The target was a PsbP C-terminal domain-containing protein from a Candidatus Bathyarchaeota archaeon: MFETLKIHGIEIKYPEEWVIHPIIKLERLRGELGFSLNKQDATPKLILSWKPLDQSKRKYGSAEEQAEATIKIMQKDGSLKSLEVVTHEKIEINGHNAVLYNIKVTLYKPALIMIKPKFIVKTVKFAMLFCEESDRSITIYSETEESDEKKDLFKEILSSLICHQPKTLNI

The starting binder was a 112-residue nanobody (VHH): EVQLVESGGGLVQAGGSLRLSCVASGIDLSLGGLAWYRQPPGNERDWVATISFIPIDYADSVKGRFTVSRDNAKNTLYLQMNSLEPEDTATYYCWDSYKDIWGQGTLVTVSS

Co-folded model of the target and the binder:
């Protein structure tokens, strides 16, 4: 069963059991919020993020270029042992060209008194698109541990994204 | 027991630089949803920057002058502040939004 989030002209469906929390203030041109299970696990299953399109376009000619730069930034993270792009594809969301990455990251853990494993492996999926109609760059991403895999849920949620409301007839 | 502790604040002249640190104890910092906020005297707490898996973002007023980074081995989040202006005077807080944990804050004063 899916619920629908509607915020500033963005719409997205999500499993009804998930809990939504803002990560930053939710404004029309800038926001970030997470979806998590209502358990004692605070790590979000999915994050929806948006920012002003002109900021992205100052640096990148396309959402694909922004996504490539994002991968590069992740690779410089000192906690990262390795990053593998499993798949990379161009898709269409709400009439917009988008990119979808499926990546596998291996992360160092801090050396606490606990022993093994020394690393954490996560599957990270993310999609990016530029929405000219709303002046926003929109990112959706999720991370799961290797053993916690739900088939096609990310793509199902992603395909439900509405990034802007169509302009109605002048009334 | 579980806490975030900011440090590195102080008095600096306009045009100067400071680096703030946020050290987590009792837990590991989350991989995403980390943020810096600041509260100018007599004002509301304002967002400064977020560091996540997906692109690091900055408030317009600090973009190009401030840089966030992290060192997982030290369980520490950093805010490098360059070209400081008097308007940057505030108490600076780090926030792990996934765990909903705030630090106690560190005061930065920028004099003309």
């Amino acid at each position: 069963m899916f619920e629908t989030l509607k915020i500033h002209g963005i719409e997205i469906k999500y499993p009804e059991e998930w809990v939504i929390h803002p990560i930053i203030k939710l404004e029309r041109l800038r926001g970030e919020l997470g979806f998590s299970l209502n358990k004692q696990d605070a790590t979000p299953k999915l994050i929806l993020s948006w920012k002003p399109l002109d900021q992205s376009k100052r640096k990148y000619g396309s959402a694909e270029e922004q996504a490539e730069a994002t991968i590069k930034i992740m690779q410089k993270d000192g906690s990262l042992k390795s990053l593998e792009v499993v798949t990379h594809e161009k898709i269409e969301i709400n009439g917009h060209n988008a990119v979808l990455y499926n990546i596998k990251v291996t992360l160092y853990k801090p050396a606490l008194i606990m022993i093994k494993p020394k690393f954490i492996v996560k599957t990270v999926k993310f999609a990016m698109l530029f929405c000219e109609e709303s002046d926003r760059s929109i990112t959706i991403y999720s991370e799961t541990e290797e053993s916690d895999e739900k088939k096609d849920l990310f793509k199902e949620i992603l395909s439900s994204l509405i990034c802007h409301q169509p302009k109605t007839l002048n009334i | 027991e579980v806490q975030l502790v900011e440090s590195g604040g102080g008095l600096v002249q306009a045009g100067g630089s400071l680096r703030l640190s946020c050290v987590a104890s009792g837990i590991d910092l989350s991989l995403g949803g980390l943020a810096w906020y600041r509260q100018p005297p007599g004002n509301e707490r304002d967002w400064v920057a977020t560091i996540s898996f997906i692109p690091i973002d900055y408030a317009d007023s600090v973009k190009g002058r401030f840089t966030v980074s992290r060192d997982n081995a030290k369980n520490t989040l950093y805010l490098q502040m360059n070209s400081l202006e008097p308007e940057d005077t505030a108490t600076y807080y780090c926030w792990d939004s996934y765990k909903d944990i705030w630090g106690q804050g560190t005061l930065v004063t920028v004099s003309s």

The site spanned target strands bearing E32, I47, L107, Y141 and E143, a helix bearing T70 and M74, and neighbouring loops. The nanobody's CDR2 set F53, I54 and P55 against the strands and helix, while its D57 and D60 formed salt bridges with target R30. In CDR3, W95 and S97 rested on target I23. Residues are numbered sequentially along each chain, not by an antibody scheme. Nothing was assayed: all structures and effects on binding were predicted by a model.

The substitution set S97K/Y98L underperformed the starting design in predicted binding. In CDR3, S97 had lain against target I23, while Y98 had covered target P44 and I47 and hydrogen-bonded to Y141. The variant could not be placed reliably. Crowding by lysine or loss of the aromatic ring might have been responsible, and the starting design remained the running best.

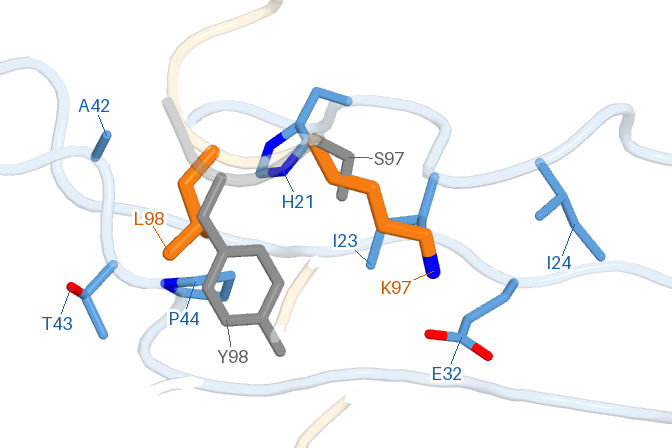
S97K/Y98L laid onto the earlier pose near target I23 and P44, with old side chains gray, new ones orange and target residues blue. In every panel, a dashed line is a polar contact in that particular model; some don't hold up in repeat predictions, and the text doesn't count them.

The T50S/Y58D variant and the running best were predicted to bind about equally. In CDR2, T50 had grazed target I24 and E32, and Y58 had grazed target R30; only the light touch on I24 survived. The pose shifted, bringing binder D28 into a salt bridge with target K122 but separating binder D57 from target R30. Gains and losses may have cancelled, and neither mutation was kept.

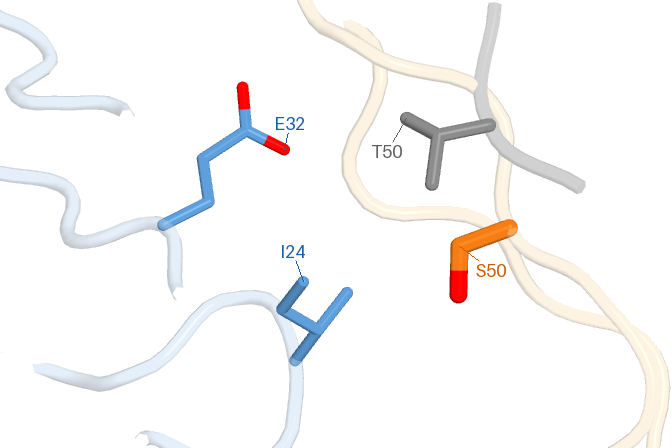
T50S beside target I24 and E32.

Per the model, binding after T50Q moved downward. No dependable pose emerged to explain why. Glutamine reaches farther than threonine or serine and may have fitted poorly beside target I24 and E32. Threonine stayed.

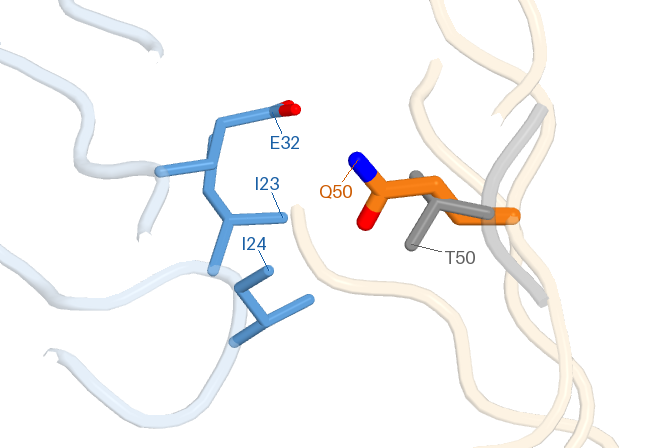
T50Q laid onto the earlier pose near target I23, I24 and E32.

For L31T/F53L/Y98F, predicted affinity improved greatly, and this design became the running best. In CDR1, L31 had leaned on target L107 and K122, whereas T31 met P44. In CDR2, L53 retained target M74 but gave up L107 and Y141. In CDR3, F98 lost the tyrosine's hydrogen bond to target Y141 and settled among H21, G34, F35, S36, A42 and P44.

Elsewhere, binder Y37 gained a hydrogen bond to the backbone of target I23, and binder T50 to target E32. A ring with no hydroxyl to satisfy is easier to bury, which may explain the new seat of F98, but the gain could not be assigned to any single mutation.

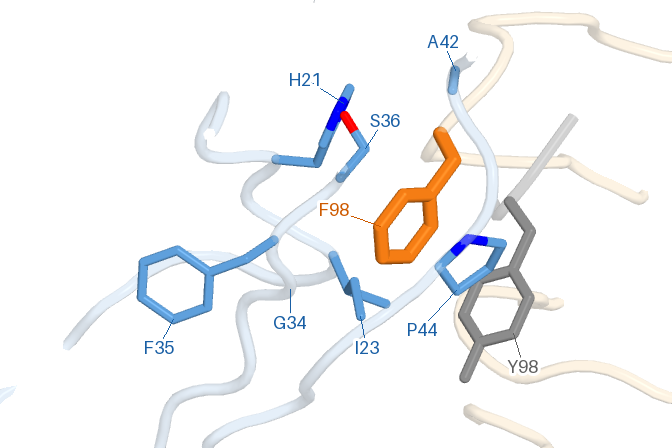
Y98F among target H21, G34, F35, S36, A42 and P44.

When I56P/S97A was applied, computed binding went up, and both mutations were carried forward. Position 56 in CDR2 had no lasting contact with the target before or after, and A97 rested on target I23 as serine had. Elsewhere, the backbone of binder G32 gained a hydrogen bond to target E143, and binder L53 met target L107 and E143. Binder T50 lost its hydrogen bond to target E32, and binder I54 left target M74. Proline may have stiffened the loop, or alanine may have better suited its nonpolar neighbour.

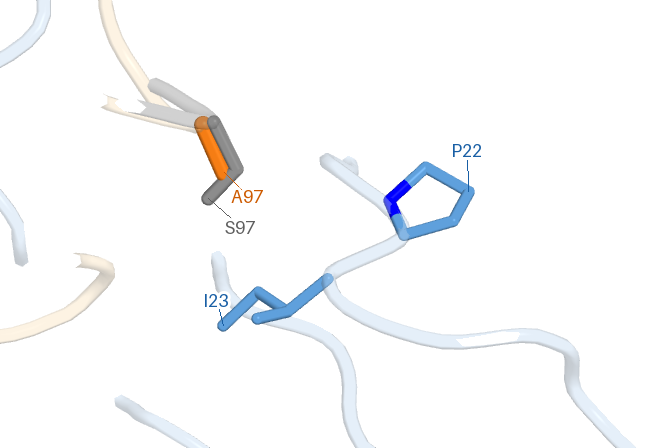
S97A beside target P22 and I23.

Predicted binding, given L53R/Y58F, dropped. In place of leucine's packing against target L107 and E143, R53 formed salt bridges with D77 and E143 and lay against Y141. F58, like the tyrosine, only brushed target R30. However, the backbones of binder S30 and G32 lost their hydrogen bonds to target K122 and E143, and binder S52 lost its bond to target Y141. The new ion pairs apparently did not repay these losses, and the design was set aside.

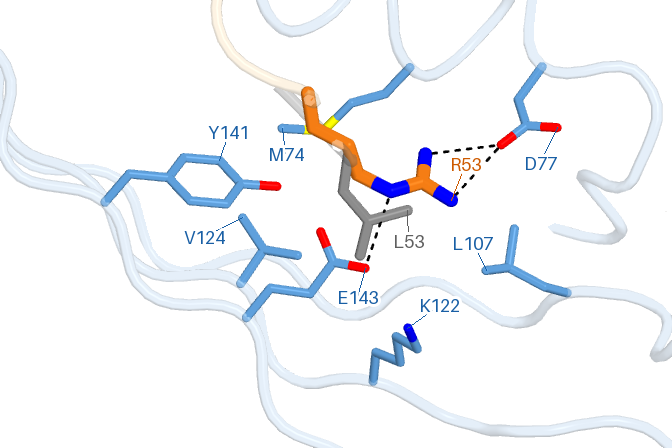
L53R among target D77, L107, Y141 and E143.

The mutation S52N outperformed the running best in modelled binding and was retained. This CDR2 serine had packed against target Y141 and hydrogen-bonded to it. Asparagine preserved that arrangement and also bonded to target E32, plausibly because its longer amide, both donor and acceptor, could span the gap. Binder T31 exchanged its contact with target P44 for a hydrogen bond to E143, while binder R70 and F98 reached target S79 and T43, respectively.

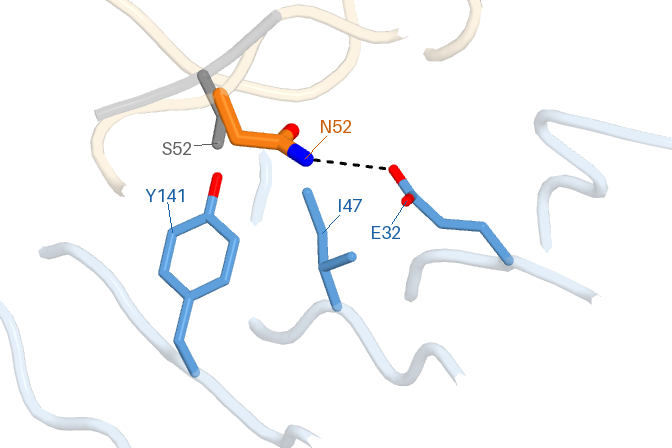
S52N with target E32, I47 and Y141.

Set against the running best, the F98L variant was expected to bind about as tightly. Leucine kept hold of target H21, S36, T43 and P44, but not of G34, F35, A42 or I47. This CDR3 position therefore seemed to need hydrophobic bulk more than aromaticity, and leucine alone became a less likely explanation for the earlier S97K/Y98L result, although the background differed. F98 was kept.

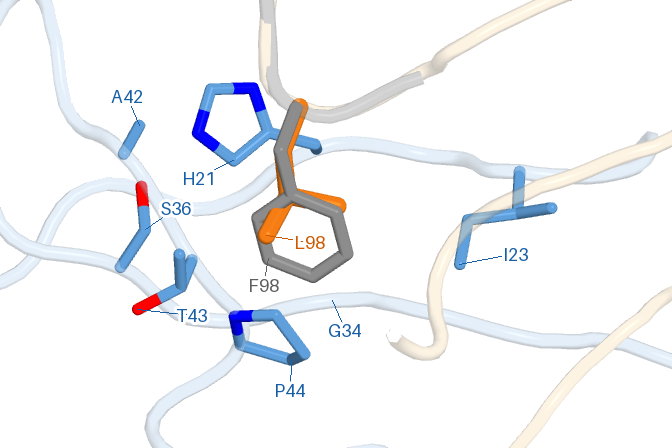
F98L among target H21, S36, T43 and P44.

According to the model, L53R on its own moved binding sharply downward. The CDR2 arginine again paired with target D77 and E143, and this time it also preserved contact with L107. Yet in CDR1, T31 and the G32 backbone lost their hydrogen bonds to target E143, and S30 held target K122 through its side chain instead of its backbone. Arginine probably competed with CDR1 for the same carboxylate, so that an attractive salt bridge displaced a more useful network. Leucine stayed.

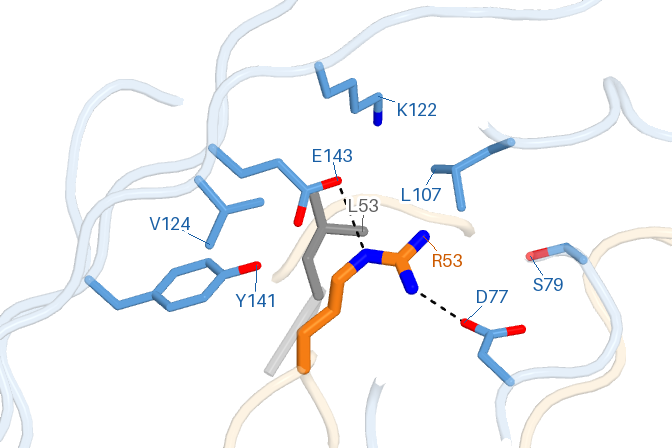
L53R with target D77, L107, K122, Y141 and E143.

For G33R/I54H/D57G, computed affinity declined steeply, and the design was discarded. Binder G33 in CDR1 had skirted target I23, I47 and Y141. In CDR2, I54 had nestled against target M74, F126 and Y141, and D57 had paired with target R30. The variant had no trustworthy pose. Crowding by arginine, a polar ring in a hydrophobic patch and removal of a salt bridge were all plausible causes that could not be separated.

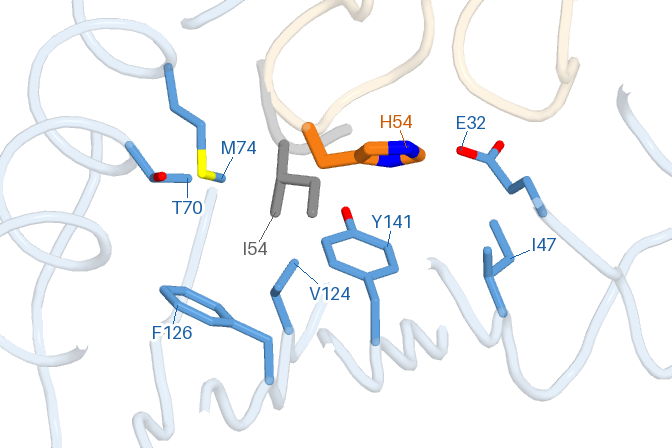
I54H near target M74, F126 and Y141.

With G32A/N52D/D57T applied, predicted binding went far down, and the running best stood. The replaced binder residues had all made polar contacts: the G32 backbone with target E143, N52 with target E32 and Y141, and D57 with target R30. The model could not settle on a placement for the variant. By inference, aspartate would have faced the like charge of target E32, threonine could not have sustained the salt bridge, and alanine might have restricted CDR1.

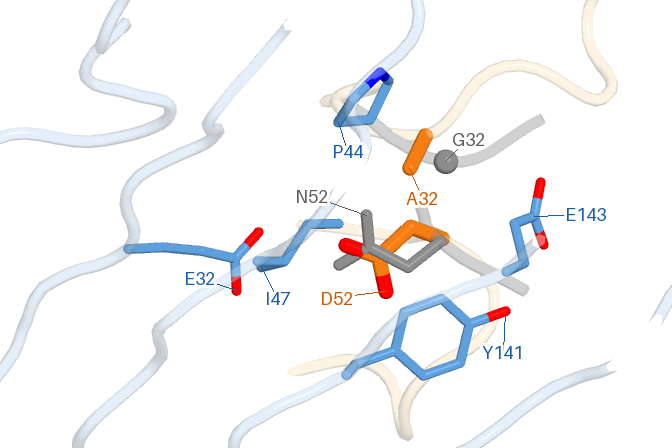
N52D and G32A near target E32, Y141 and E143.

Modelled binding, given L53Q, dropped steeply. Glutamine lay against target S49 and Y141, away from leucine's place on L107 and E143. New contacts appeared, including a salt bridge from binder D28 to target K122, but the same CDR1 hydrogen bonds vanished as with L53R alone. Since a neutral polar residue also fared badly, charge was probably not the whole problem: leucine's nonpolar packing may have helped hold CDR1 in register. L53 was retained.

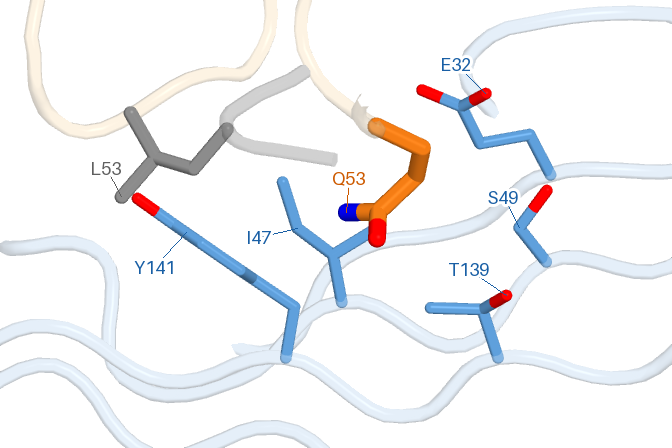
L53Q near target S49, T139 and Y141, with the old binder laid onto the new pose.

The mutation K99R roughly matched the running best in predicted binding. In CDR3, lysine had formed a salt bridge with target D41 and a hydrogen bond to the backbone of A42, whereas arginine merely skimmed A42. A new hydrogen bond from the backbone of binder F98 to target H21 may have compensated, or the lysine contacts may have been worth little. The mutation was not adopted.

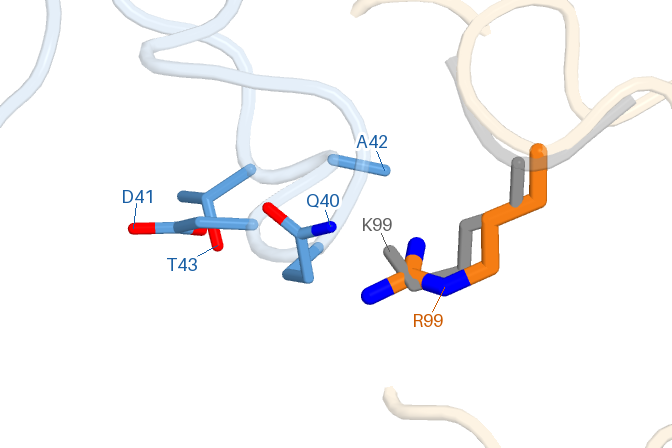
K99R beside target Q40, D41, A42 and T43.

Compared with the running best, the A97Q variant was predicted to bind far more weakly, and it was not kept. Glutamine touched target I23 just as alanine had, so the local contact did not explain the result. Farther away, binder T31 and G32 lost their hydrogen bonds to target E143, and framework N72 lost its bond to the backbone of target S79. The longer CDR3 side chain may have nudged the whole nanobody out of position.

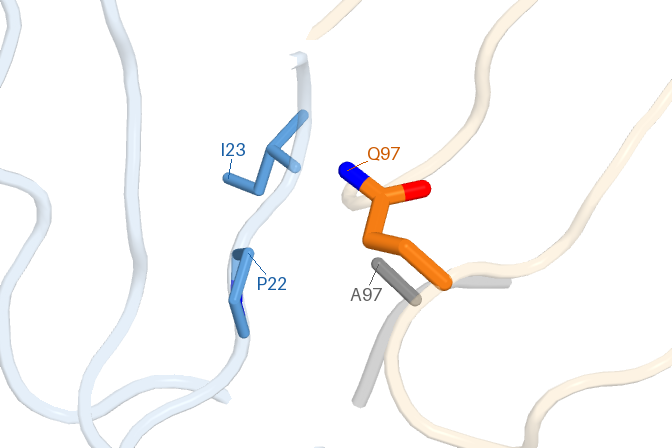
A97Q beside target P22 and I23.

In the model, binding after G32A/T50M moved downward. In CDR1, A32 packed against target P44 and I47 in place of glycine's backbone hydrogen bond to E143. In CDR2, M50 kept threonine's contact with target E32 and extended to I24. The backbone of binder S30 also lost its bond to target K122. The added packing seemed a poor exchange for those hydrogen bonds, though neither mutation was tested alone, and both were dropped.

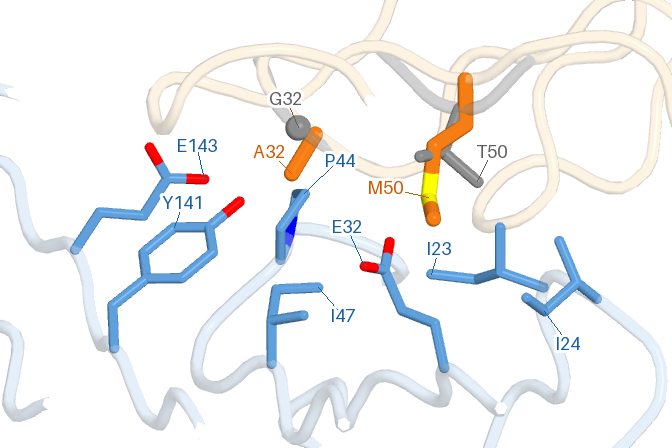
G32A/T50M with target I24, E32, P44, I47 and E143.

The best design overall carried L31T/S52N/F53L/I56P/S97A/Y98F. Its interface was modelled with confidence, and it was predicted to bind far better than the start.

Its sequence was: EVQLVESGGGLVQAGGSLRLSCVASGIDLSTGGLAWYRQPPGNERDWVATINLIPPDYADSVKGRFTVSRDNAKNTLYLQMNSLEPEDTATYYCWDAFKDIWGQGTLVTVSS

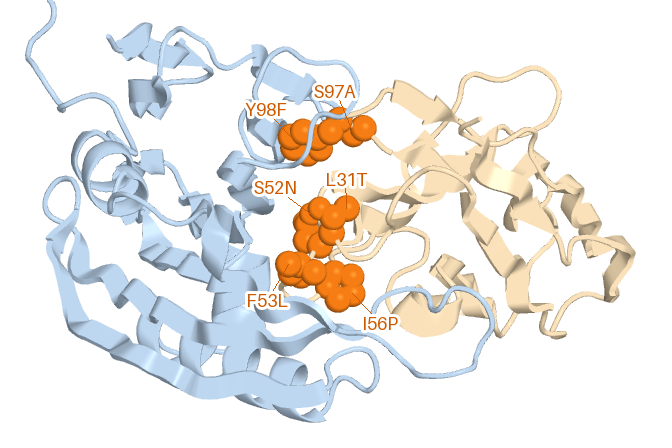
The whole final complex, with the target pale blue, the binder pale orange and side chains that differ from the start as orange spheres.

Against this target, the predictions favored compact nonpolar side chains surrounded by well-placed hydrogen bonds. In CDR2, that meant leucine at 53 against target L107 and E143, with I54 and P55 on the patch around target M74. Asparagine at 52 linked target E32 and Y141, and acidic residues at binder positions 57 and 60 faced target R30. In CDR3, the preference was for a small residue at 97 against target I23, and phenylalanine or leucine at 98 beside target H21 and P44; position 99 accepted lysine or arginine. Binder T31 and P56 belonged to the favored design, but their separate contributions were unknown.

The predictions disfavored arginine or glutamine at binder position 53, long side chains at 97, glutamine at 50, and the combinations that replaced G32 or G33. The most consistent warning was loss of the hydrogen bonds from CDR1 to target E143 and K122: designs that gave these up were predicted to bind more weakly, even when they gained salt bridges or packing in return.